# Mutating a minibinder against a DUF2059 protein

The target is a DUF2059 domain-containing protein from the Telluria group.

Target sequence: MKKTAFAAAVFAFAAAAHAAPAAPASEASIRELMETTGARANMATSLQNLAKALPQILRMRAEAVVRNNPKFNDEQRKAEMANVERRMPVISAALQKDLNDPKLVDELYNQVVPLYARHFTQEDVKALTAFYRSPTGKKSLEVMPMLMGESAQAAQKLVQERAKRVVEQTK

Starting binder sequence: MEEEFDKLGASPEEKKKLREAVEVLDDYLEEQGQPKISSGGPMPEVRMIILAIILPIDRMVDALV

Predicted starting complex, target first:
């Protein structure tokens, strides 16, 4: 009786320990991580920059579509360009208003935060937040975009230099 | 950016349109002294979302004309 009860207790304890999954990250902790990295502020700034460039992007695109459509004759092309000139400012202004709306950032994060929760445990998010609060973590956030560009440029120059030598060797 | 365009499911024609739109945005960013999208400016996830927003806008323009 004692040995059977002890063995059952040991198996139940071991089974419970092996069955405990890693806790998924809470949405609150993911939002804290996104504040710590500056991802939310970077999103807001990036949407505002897109909104500022948008009228030129839309006009350039619409003009190209009209110009390159083989079904238009010259008269139809002229008429459609006039239609673009009339409609694009209105469409641009509406899209700019949406892109500049702070609620858009909130709505995007409501969609993104659950996606992070599917992929990261609570321990993962805590470790990431602690890293990005450290002086080294903050430095990596500031430096990585520039370093990626510099690294790509260095690689491009190296390949160009090697290609030049190969061409010279064939003379 | 080509890998990012592939993740968005952009066709070769759509990739050309995306590059042209990014060029306009990058010209604005450079004029403002801000890091370019093409040089890794925003954080990777932010950059992906920005590119993902541009694509349906380009498709909308195609449908309007």
């Amino acid at each position: 009786m004692k040995k059977t009860a002890f063995a059952a207790a040991v198996f139940a304890f071991a089974a419970a320990a092996h069955a405990a999954p890693a806790a998924p990250a809470s949405e609150a902790s993911i939002r804290e991580l996104m504040e710590t990295t500056g991802a939310r502020a970077n999103m807001a700034t990036s949407l505002q920059n897109l909104a500022k460039a948008l009228p030129q992007i839309l006009r350039m695109r619409a003009e190209a579509v009209v110009r390159n459509n083989p079904k238009f004759n010259d008269e139809q092309r002229k008429a459609e360009m006039a239609n673009v000139e009339r409609r694009m400012p209105v469409i641009s202004a509406a899209l700019q208003k949406d892109l500049n709306d702070p609620k858009l950032v909130d709505e995007l994060y409501n969609q993104v935060v659950p996606l992070y929760a599917r992929h990261f445990t609570q321990e993962d998010v805590k470790a990431l937040t602690a890293f990005y609060r450290s002086p080294t973590g903050k430095k990596s956030l500031e430096v990585m975009p520039m370093l990626m560009g510099e690294s790509a440029q260095a690689a491009q120059k190296l390949v160009q230099e090697r290609a030049k030598r190969v061409v010279e060797q064939t003379k | 950016m080509e890998e990012e365009f592939d993740k968005l499911g952009a066709s070769p024609e759509e990739k050309k349109k995306l590059r042209e739109a990014v060029e306009v945005l990058d010209d604005y960013l450079e004029e403002q002294g801000q890091p370019k999208i093409s040089s890794g400016g925003p954080m990777p996830e932010v950059r992906m979302i920005i590119l993902a927003i541009i694509l349906p806008i380009d498709r909308m323009v195609d449908a309007l004309v």

Every structure and binding outcome here is a computational prediction, and none comes from an experiment.

## 1. L64→I

What effect does L64→I have on the binder's affinity for the target? No discernible effect is predicted, so the starting design remains the incumbent, the best so far.

Binder L64, at the end of helix 3, only grazes target R87, M88 and I91. Isoleucine is similarly hydrophobic, and the backbone hydrogen bond that appears with R87 brings no evident benefit.

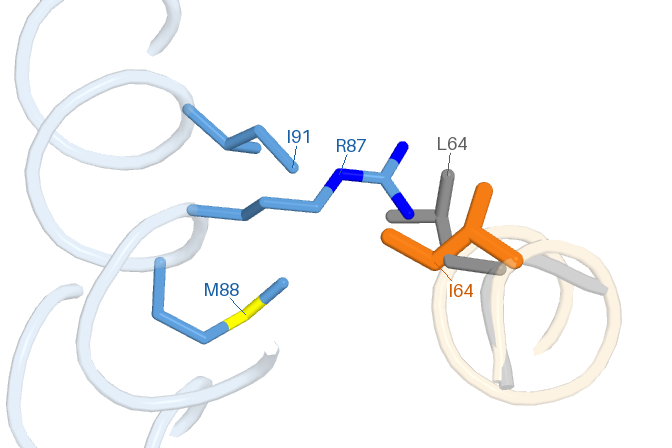
L64→I is shown with the old side chain in gray, the new one in orange, and target R87, M88 and I91 in blue. Here and below, any dashes link polar atoms that lie close in one sampled model; a bond that most other predictions lack is treated as absent in the text.

## 2. K17→Q + M43→N + V46→Y

How does K17→Q + M43→N + V46→Y change affinity? It is predicted to lower it, and the variant is dropped.

Binder Q17 keeps lysine's contact with target R61 and adds a hydrogen bond. In the binder's loop, M43 lies against target A39 and N42, with a backbone hydrogen bond to the latter, whereas N43 finds no stable partner. On helix 3, Y46 keeps valine's contacts with target N42 and M43 and hydrogen-bonds to the backbone of A39. The loosened loop or the bulky tyrosine could be responsible, but their effects cannot be separated.

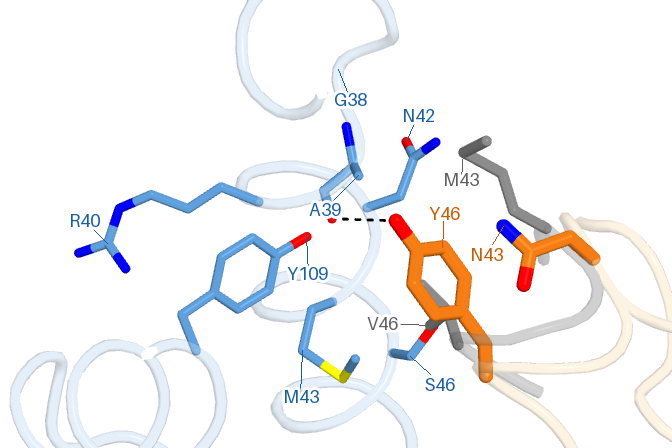
V46→Y and M43→N are shown with target residues including A39, N42 and M43.

## 3. E20→A + P42→N + I50→Y

Does E20→A + P42→N + I50→Y improve binding? No, predicted binding worsens, and the incumbent stays.

Alanine removes the salt bridge between binder E20 and target R61, while the loop loses proline's light touch on target N42 and S46. Binder I50 rests on target S46 and L47; tyrosine trades L47 for N49 and L50, hydrogen-bonding to N49. Binder M43 also loses contacts. The missing charge pair and the larger ring are both plausible costs.

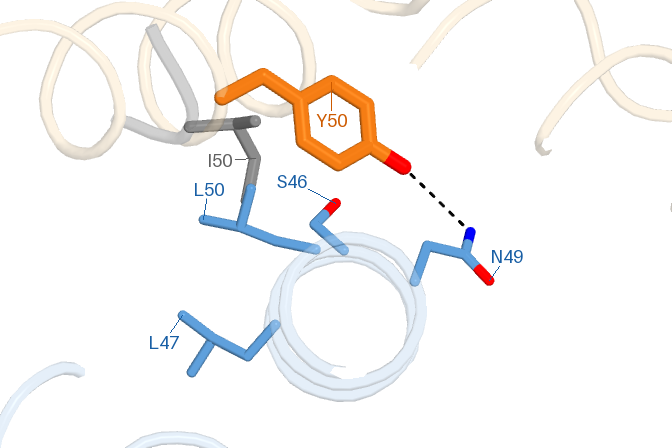
I50→Y is shown with target S46, L47, N49 and L50.

## 4. E31→S

What does E31→S do to affinity? Predicted affinity increases, and this variant becomes the incumbent.

Neither glutamate nor serine at this position in binder helix 2 makes a lasting contact with the target, so the contacts do not explain the gain. Removing a negative charge from an acidic stretch might help, but that is conjecture.

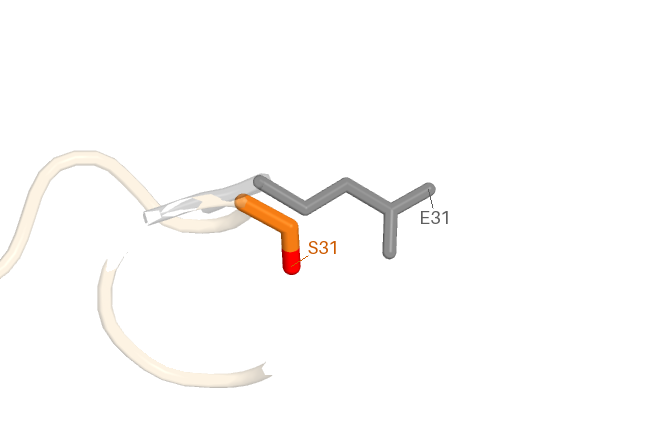
E31→S is shown with no target residue close enough to draw.

## 5. E20→P + I49→V + I50→Y

How does affinity respond to E20→P + I49→V + I50→Y? It is expected to fall, so none of these mutations is kept.

Binder P20 still touches target M60 but cannot form the salt bridge with R61, and proline tends to disrupt helices. Binder I49 sits against target M43 and L108, while the shorter valine makes only glancing contacts. Y50 again trades target L47 for N49 and L50. Both variants with Y50 also lose the salt bridge, so neither change can be blamed alone.

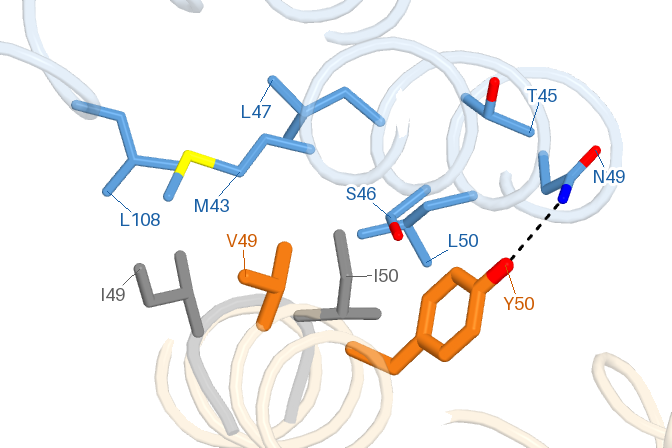
I50→Y and I49→V appear with target residues including M43, L47, N49, L50 and L108.

## 6. E45→I

Does E45→I strengthen binding? No, it is roughly neutral in the prediction, and the incumbent holds.

On binder helix 3, E45 hydrogen-bonds to target Y116, whereas isoleucine lies against it. Tyrosine offers both a polar hydroxyl and a hydrophobic ring, so this may be an even exchange.

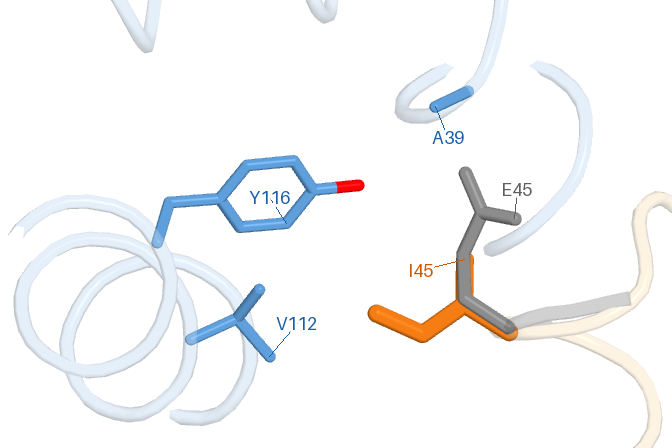
E45→I is shown with target A39, V112 and Y116.

## 7. L25→K + I49→L + D58→K

What is the effect of L25→K + I49→L + D58→K? Predicted affinity decreases sharply, and the variant is discarded.

This binder cannot be placed reliably on the target, so only the old contacts can guide us. Binder L25 meets target N49, L50 and A53, a largely nonpolar patch where lysine would probably bury a charge. Binder D58 pairs with target R61, which lysine should repel. I49→L, beside target M43 and L108, looks milder, though its share is unknown.

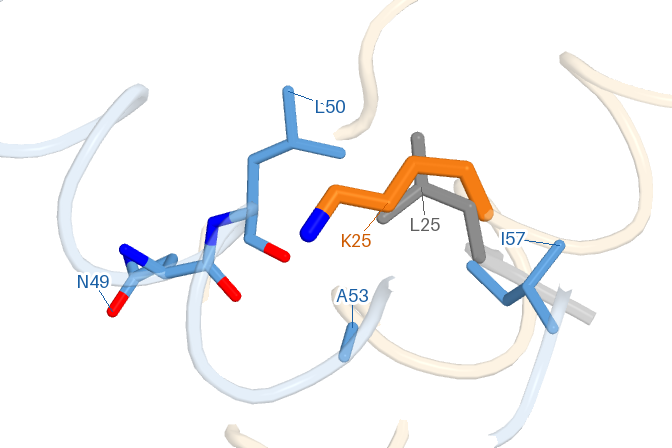
L25→K is shown with target N49, L50, A53 and I57.

## 8. K17→A + M43→Q + E45→I

How does K17→A + M43→Q + E45→I alter affinity? It is predicted to raise it, and all three mutations join S31 in the incumbent.

Binder A17 gives up a backbone hydrogen bond to target R61 but still touches it, now without a like charge. Binder Q43 preserves methionine's contact with target A39 and the backbone hydrogen bond to N42, and adds a hydrogen bond to the backbone of T37. I45 again leans on target Y116. Since E45→I alone is neutral, the gain probably involves one or both of the other mutations.

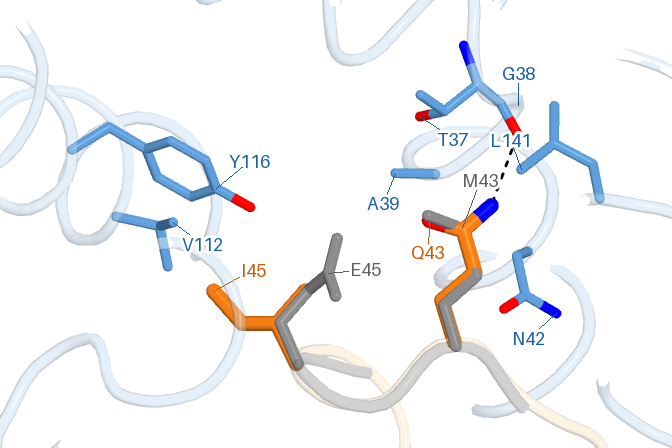
M43→Q and E45→I appear with target residues including T37, A39, N42 and Y116.

## 9. D6→N

Does D6→N improve binding? No, computed binding is about the same, and D6 stays.

Neither residue at this position in binder helix 1 engages the target steadily. Elsewhere, binder Y28 slips away from target A53 at no apparent cost.

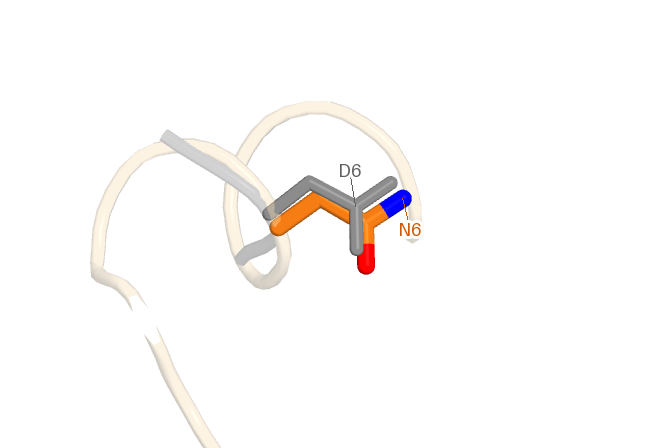
D6→N is shown with no target residue near enough to appear.

## 10. Q34→L

What effect does Q34→L have on affinity? None is discernible in the prediction, so the incumbent keeps Q34.

This binder loop glutamine hydrogen-bonds to target N49, which leucine merely brushes. The bond seems to add little, perhaps because water can satisfy the same groups.

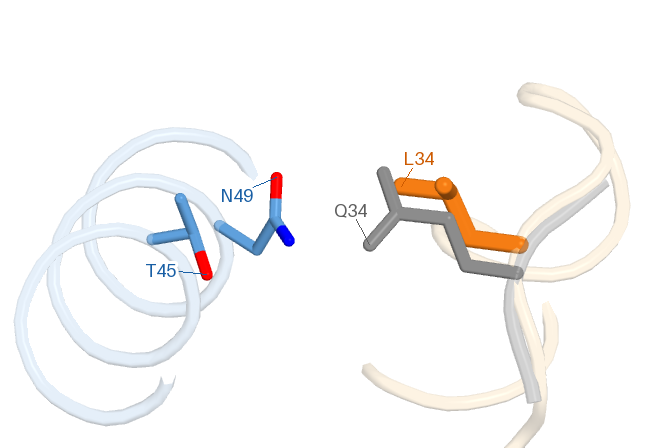
Q34→L is shown with target T45 and N49.

## 11. P56→T

How does P56→T change affinity? It is expected to raise it, and T56 enters the incumbent.

Neither residue has a stable target contact, but the position lies within binder helix 3, among the interface residues I53, I54 and I57. Threonine restores the backbone NH that proline lacks, which may let the helix settle better. Elsewhere, binder A21 gains contact with target I57, while binder Y28 and M60 lose target A53 and I91, respectively. These mixed shifts do not explain the gain.

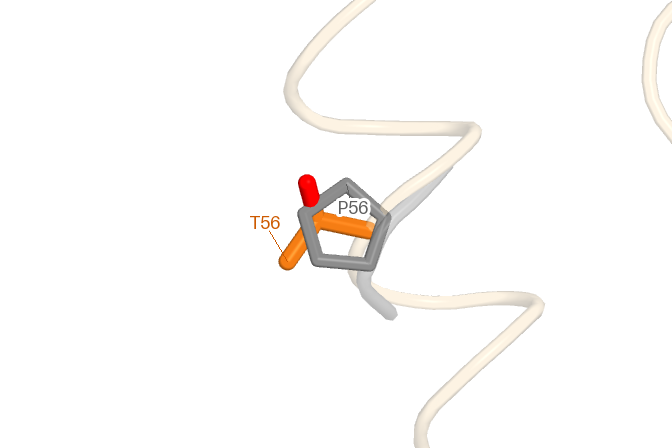
P56→T is shown with no target residue within drawing range.

## 12. Q34→L

Does Q34→L improve binding with T56 in place? No, the prediction is again roughly neutral, and the mutation is left out.

Once more, a hydrogen bond to target N49 gives way to a faint touch. The repeat supports the idea that this bond is dispensable.

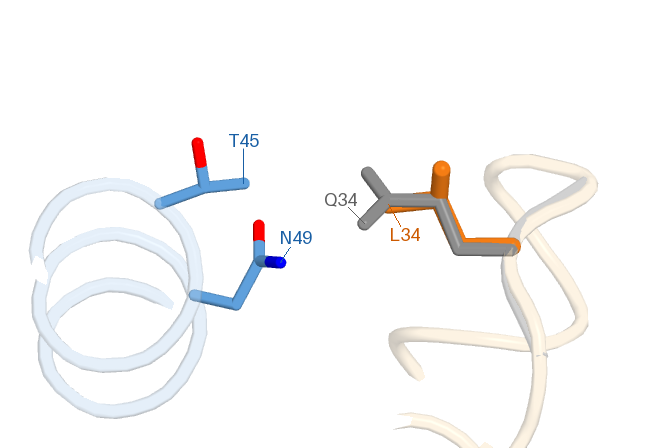
Q34→L appears beside target T45 and N49.

## 13. P42→Q

What does P42→Q do to affinity? Modelled affinity shows no clear change, and P42 remains.

Both residues skim target N42 and S46 from the binder's loop. Proline's rigidity appears unnecessary here, and glutamine's amide finds no hydrogen bond to the target.

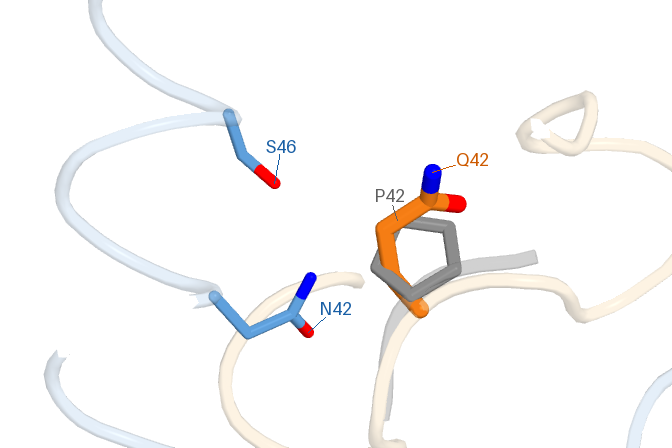
P42→Q is shown with target N42 and S46.

## 14. V61→L

How does V61→L affect affinity? It is predicted to leave it about unchanged, so the incumbent stands.

Binder V61, late in helix 3, touches target R61 and A62; leucine reaches target L58, R61 and M88. Meanwhile, binder I57 switches from target L54 to L95. The larger side chain seems to rearrange the packing without improving it.

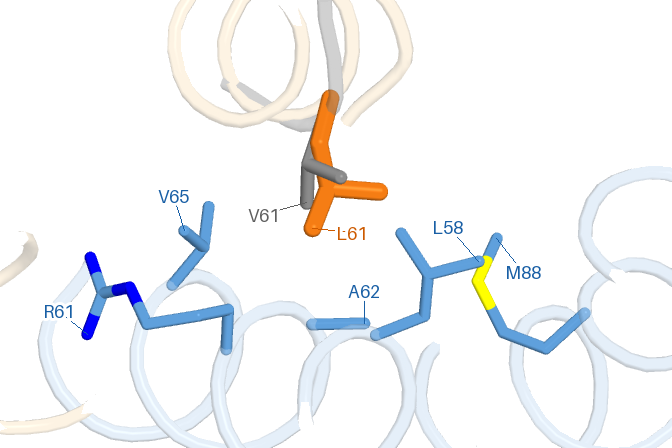
V61→L is shown with target L58, R61, A62, V65 and M88.

## 15. L64→I

Does L64→I help the present incumbent bind? No, it is predicted to be roughly neutral and is not adopted.

As before, leucine's slight contacts with target R87, M88 and I91 give way to a backbone hydrogen bond with R87. This end of the helix seems indifferent to which isomer it carries.

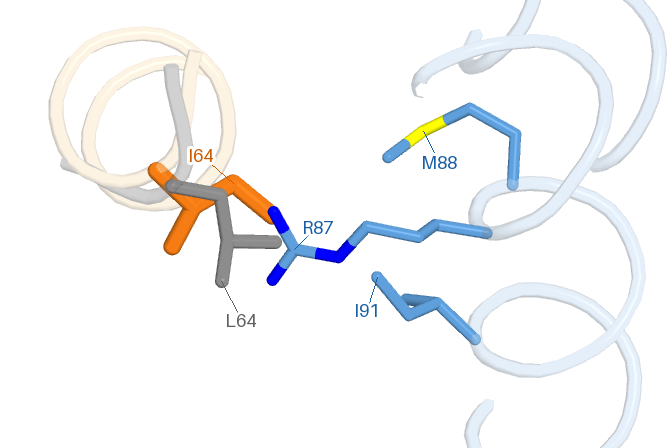
L64→I appears beside target R87, M88 and I91.

## 16. Q43→D

What is the effect of Q43→D on affinity? No discernible effect is computed, and Q43 is retained.

The shorter aspartate loses the hydrogen bonds to target T37 and N42 and only grazes A39 and N42. That this is tolerated cautions us against crediting those bonds for variant 8, or blaming variant 2 on lost loop contacts alone.

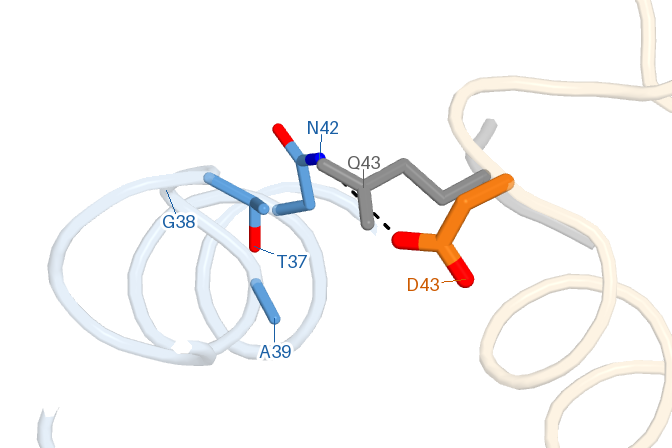
Q43→D is shown with target T37, G38, A39 and N42.

## 17. E20→Q + G40→P + I53→F

How does E20→Q + G40→P + I53→F change affinity? It is expected to stay much the same, and the incumbent is kept.

Binder Q20 replaces the salt bridge to target R61 with a hydrogen bond. In the loop, G40 brushes target P145, whereas proline rests on target M148. Binder I53 contacts target L50, and phenylalanine extends to L47, L99, L104 and L108 as well. However, binder L25 loses target L50 and A53, so gains and losses may cancel.

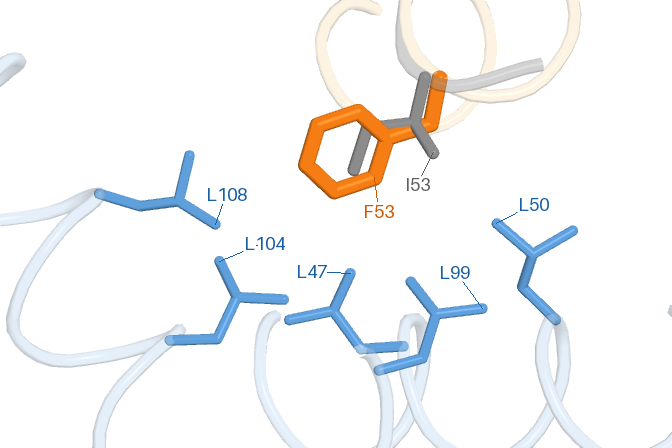
I53→F is shown with target L47, L50, L99, L104 and L108.

## 18. I45→V

Does I45→V improve binding? No, predicted binding is about level, and I45 stays.

Binder I45 lies against target Y116, while the smaller valine meets target V112 instead. One hydrophobic contact apparently substitutes for the other.

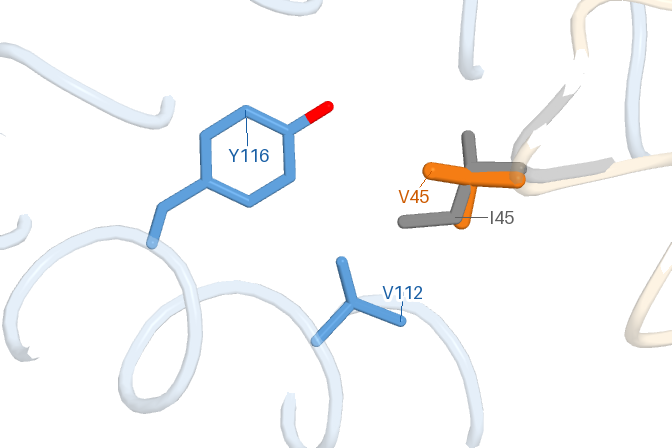
I45→V is shown with target V112 and Y116.

## The resulting design

Which design is best overall? It carries K17→A + E31→S + M43→Q + E45→I + P56→T, has a confidently modelled interface, and is predicted to bind far better than the start.

Final binder sequence: MEEEFDKLGASPEEKKALREAVEVLDDYLESQGQPKISSGGPQPIVRMIILAIILTIDRMVDALV

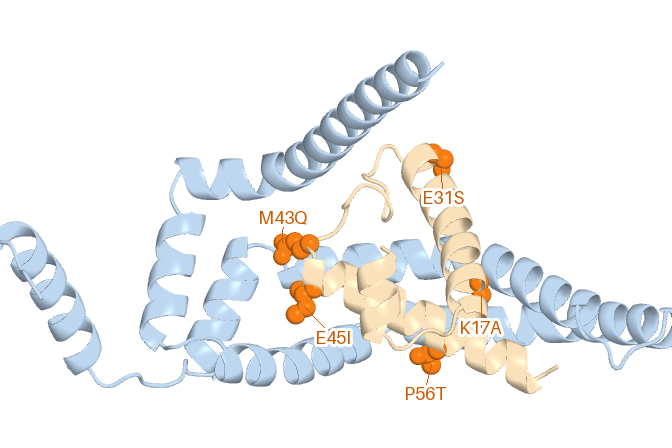
The final complex is shown with the target in pale blue, the binder in pale orange, and the mutated side chains as orange spheres.

## What does this target want from a binder?

The predictions favor two helices presenting a hydrophobic face. On binder helix 2, A21, V24, L25, Y28 and L29 cover the target from N49 to M60. On helix 3, V46, I49, I50, I53, I54, I57 and V61 follow target M43, L47, L50, L54, L58 and A62. Binder E20 and D58 supply acidic partners for target R61, although glutamine at 20 is tolerated in one combination.

Around this core, the predictions favor serine over glutamate at binder position 31 and threonine over proline at 56, though neither steadily touches the target. A17, Q43 and I45 are favored as a set. Binder positions 34, 42, 43, 45, 61 and 64 each tolerate a single mutation, so an extra contact is no promise of higher predicted affinity.

What should be avoided? The predictions most strongly disfavor the combination placing lysines at binder positions 25 and 58. They also disfavor combinations with tyrosine at 46 or 50, or alanine or proline at 20. Because these warnings all come from grouped mutations, the cautious choice is to keep the core's aliphatic side chains and leave target R61 its acidic partners.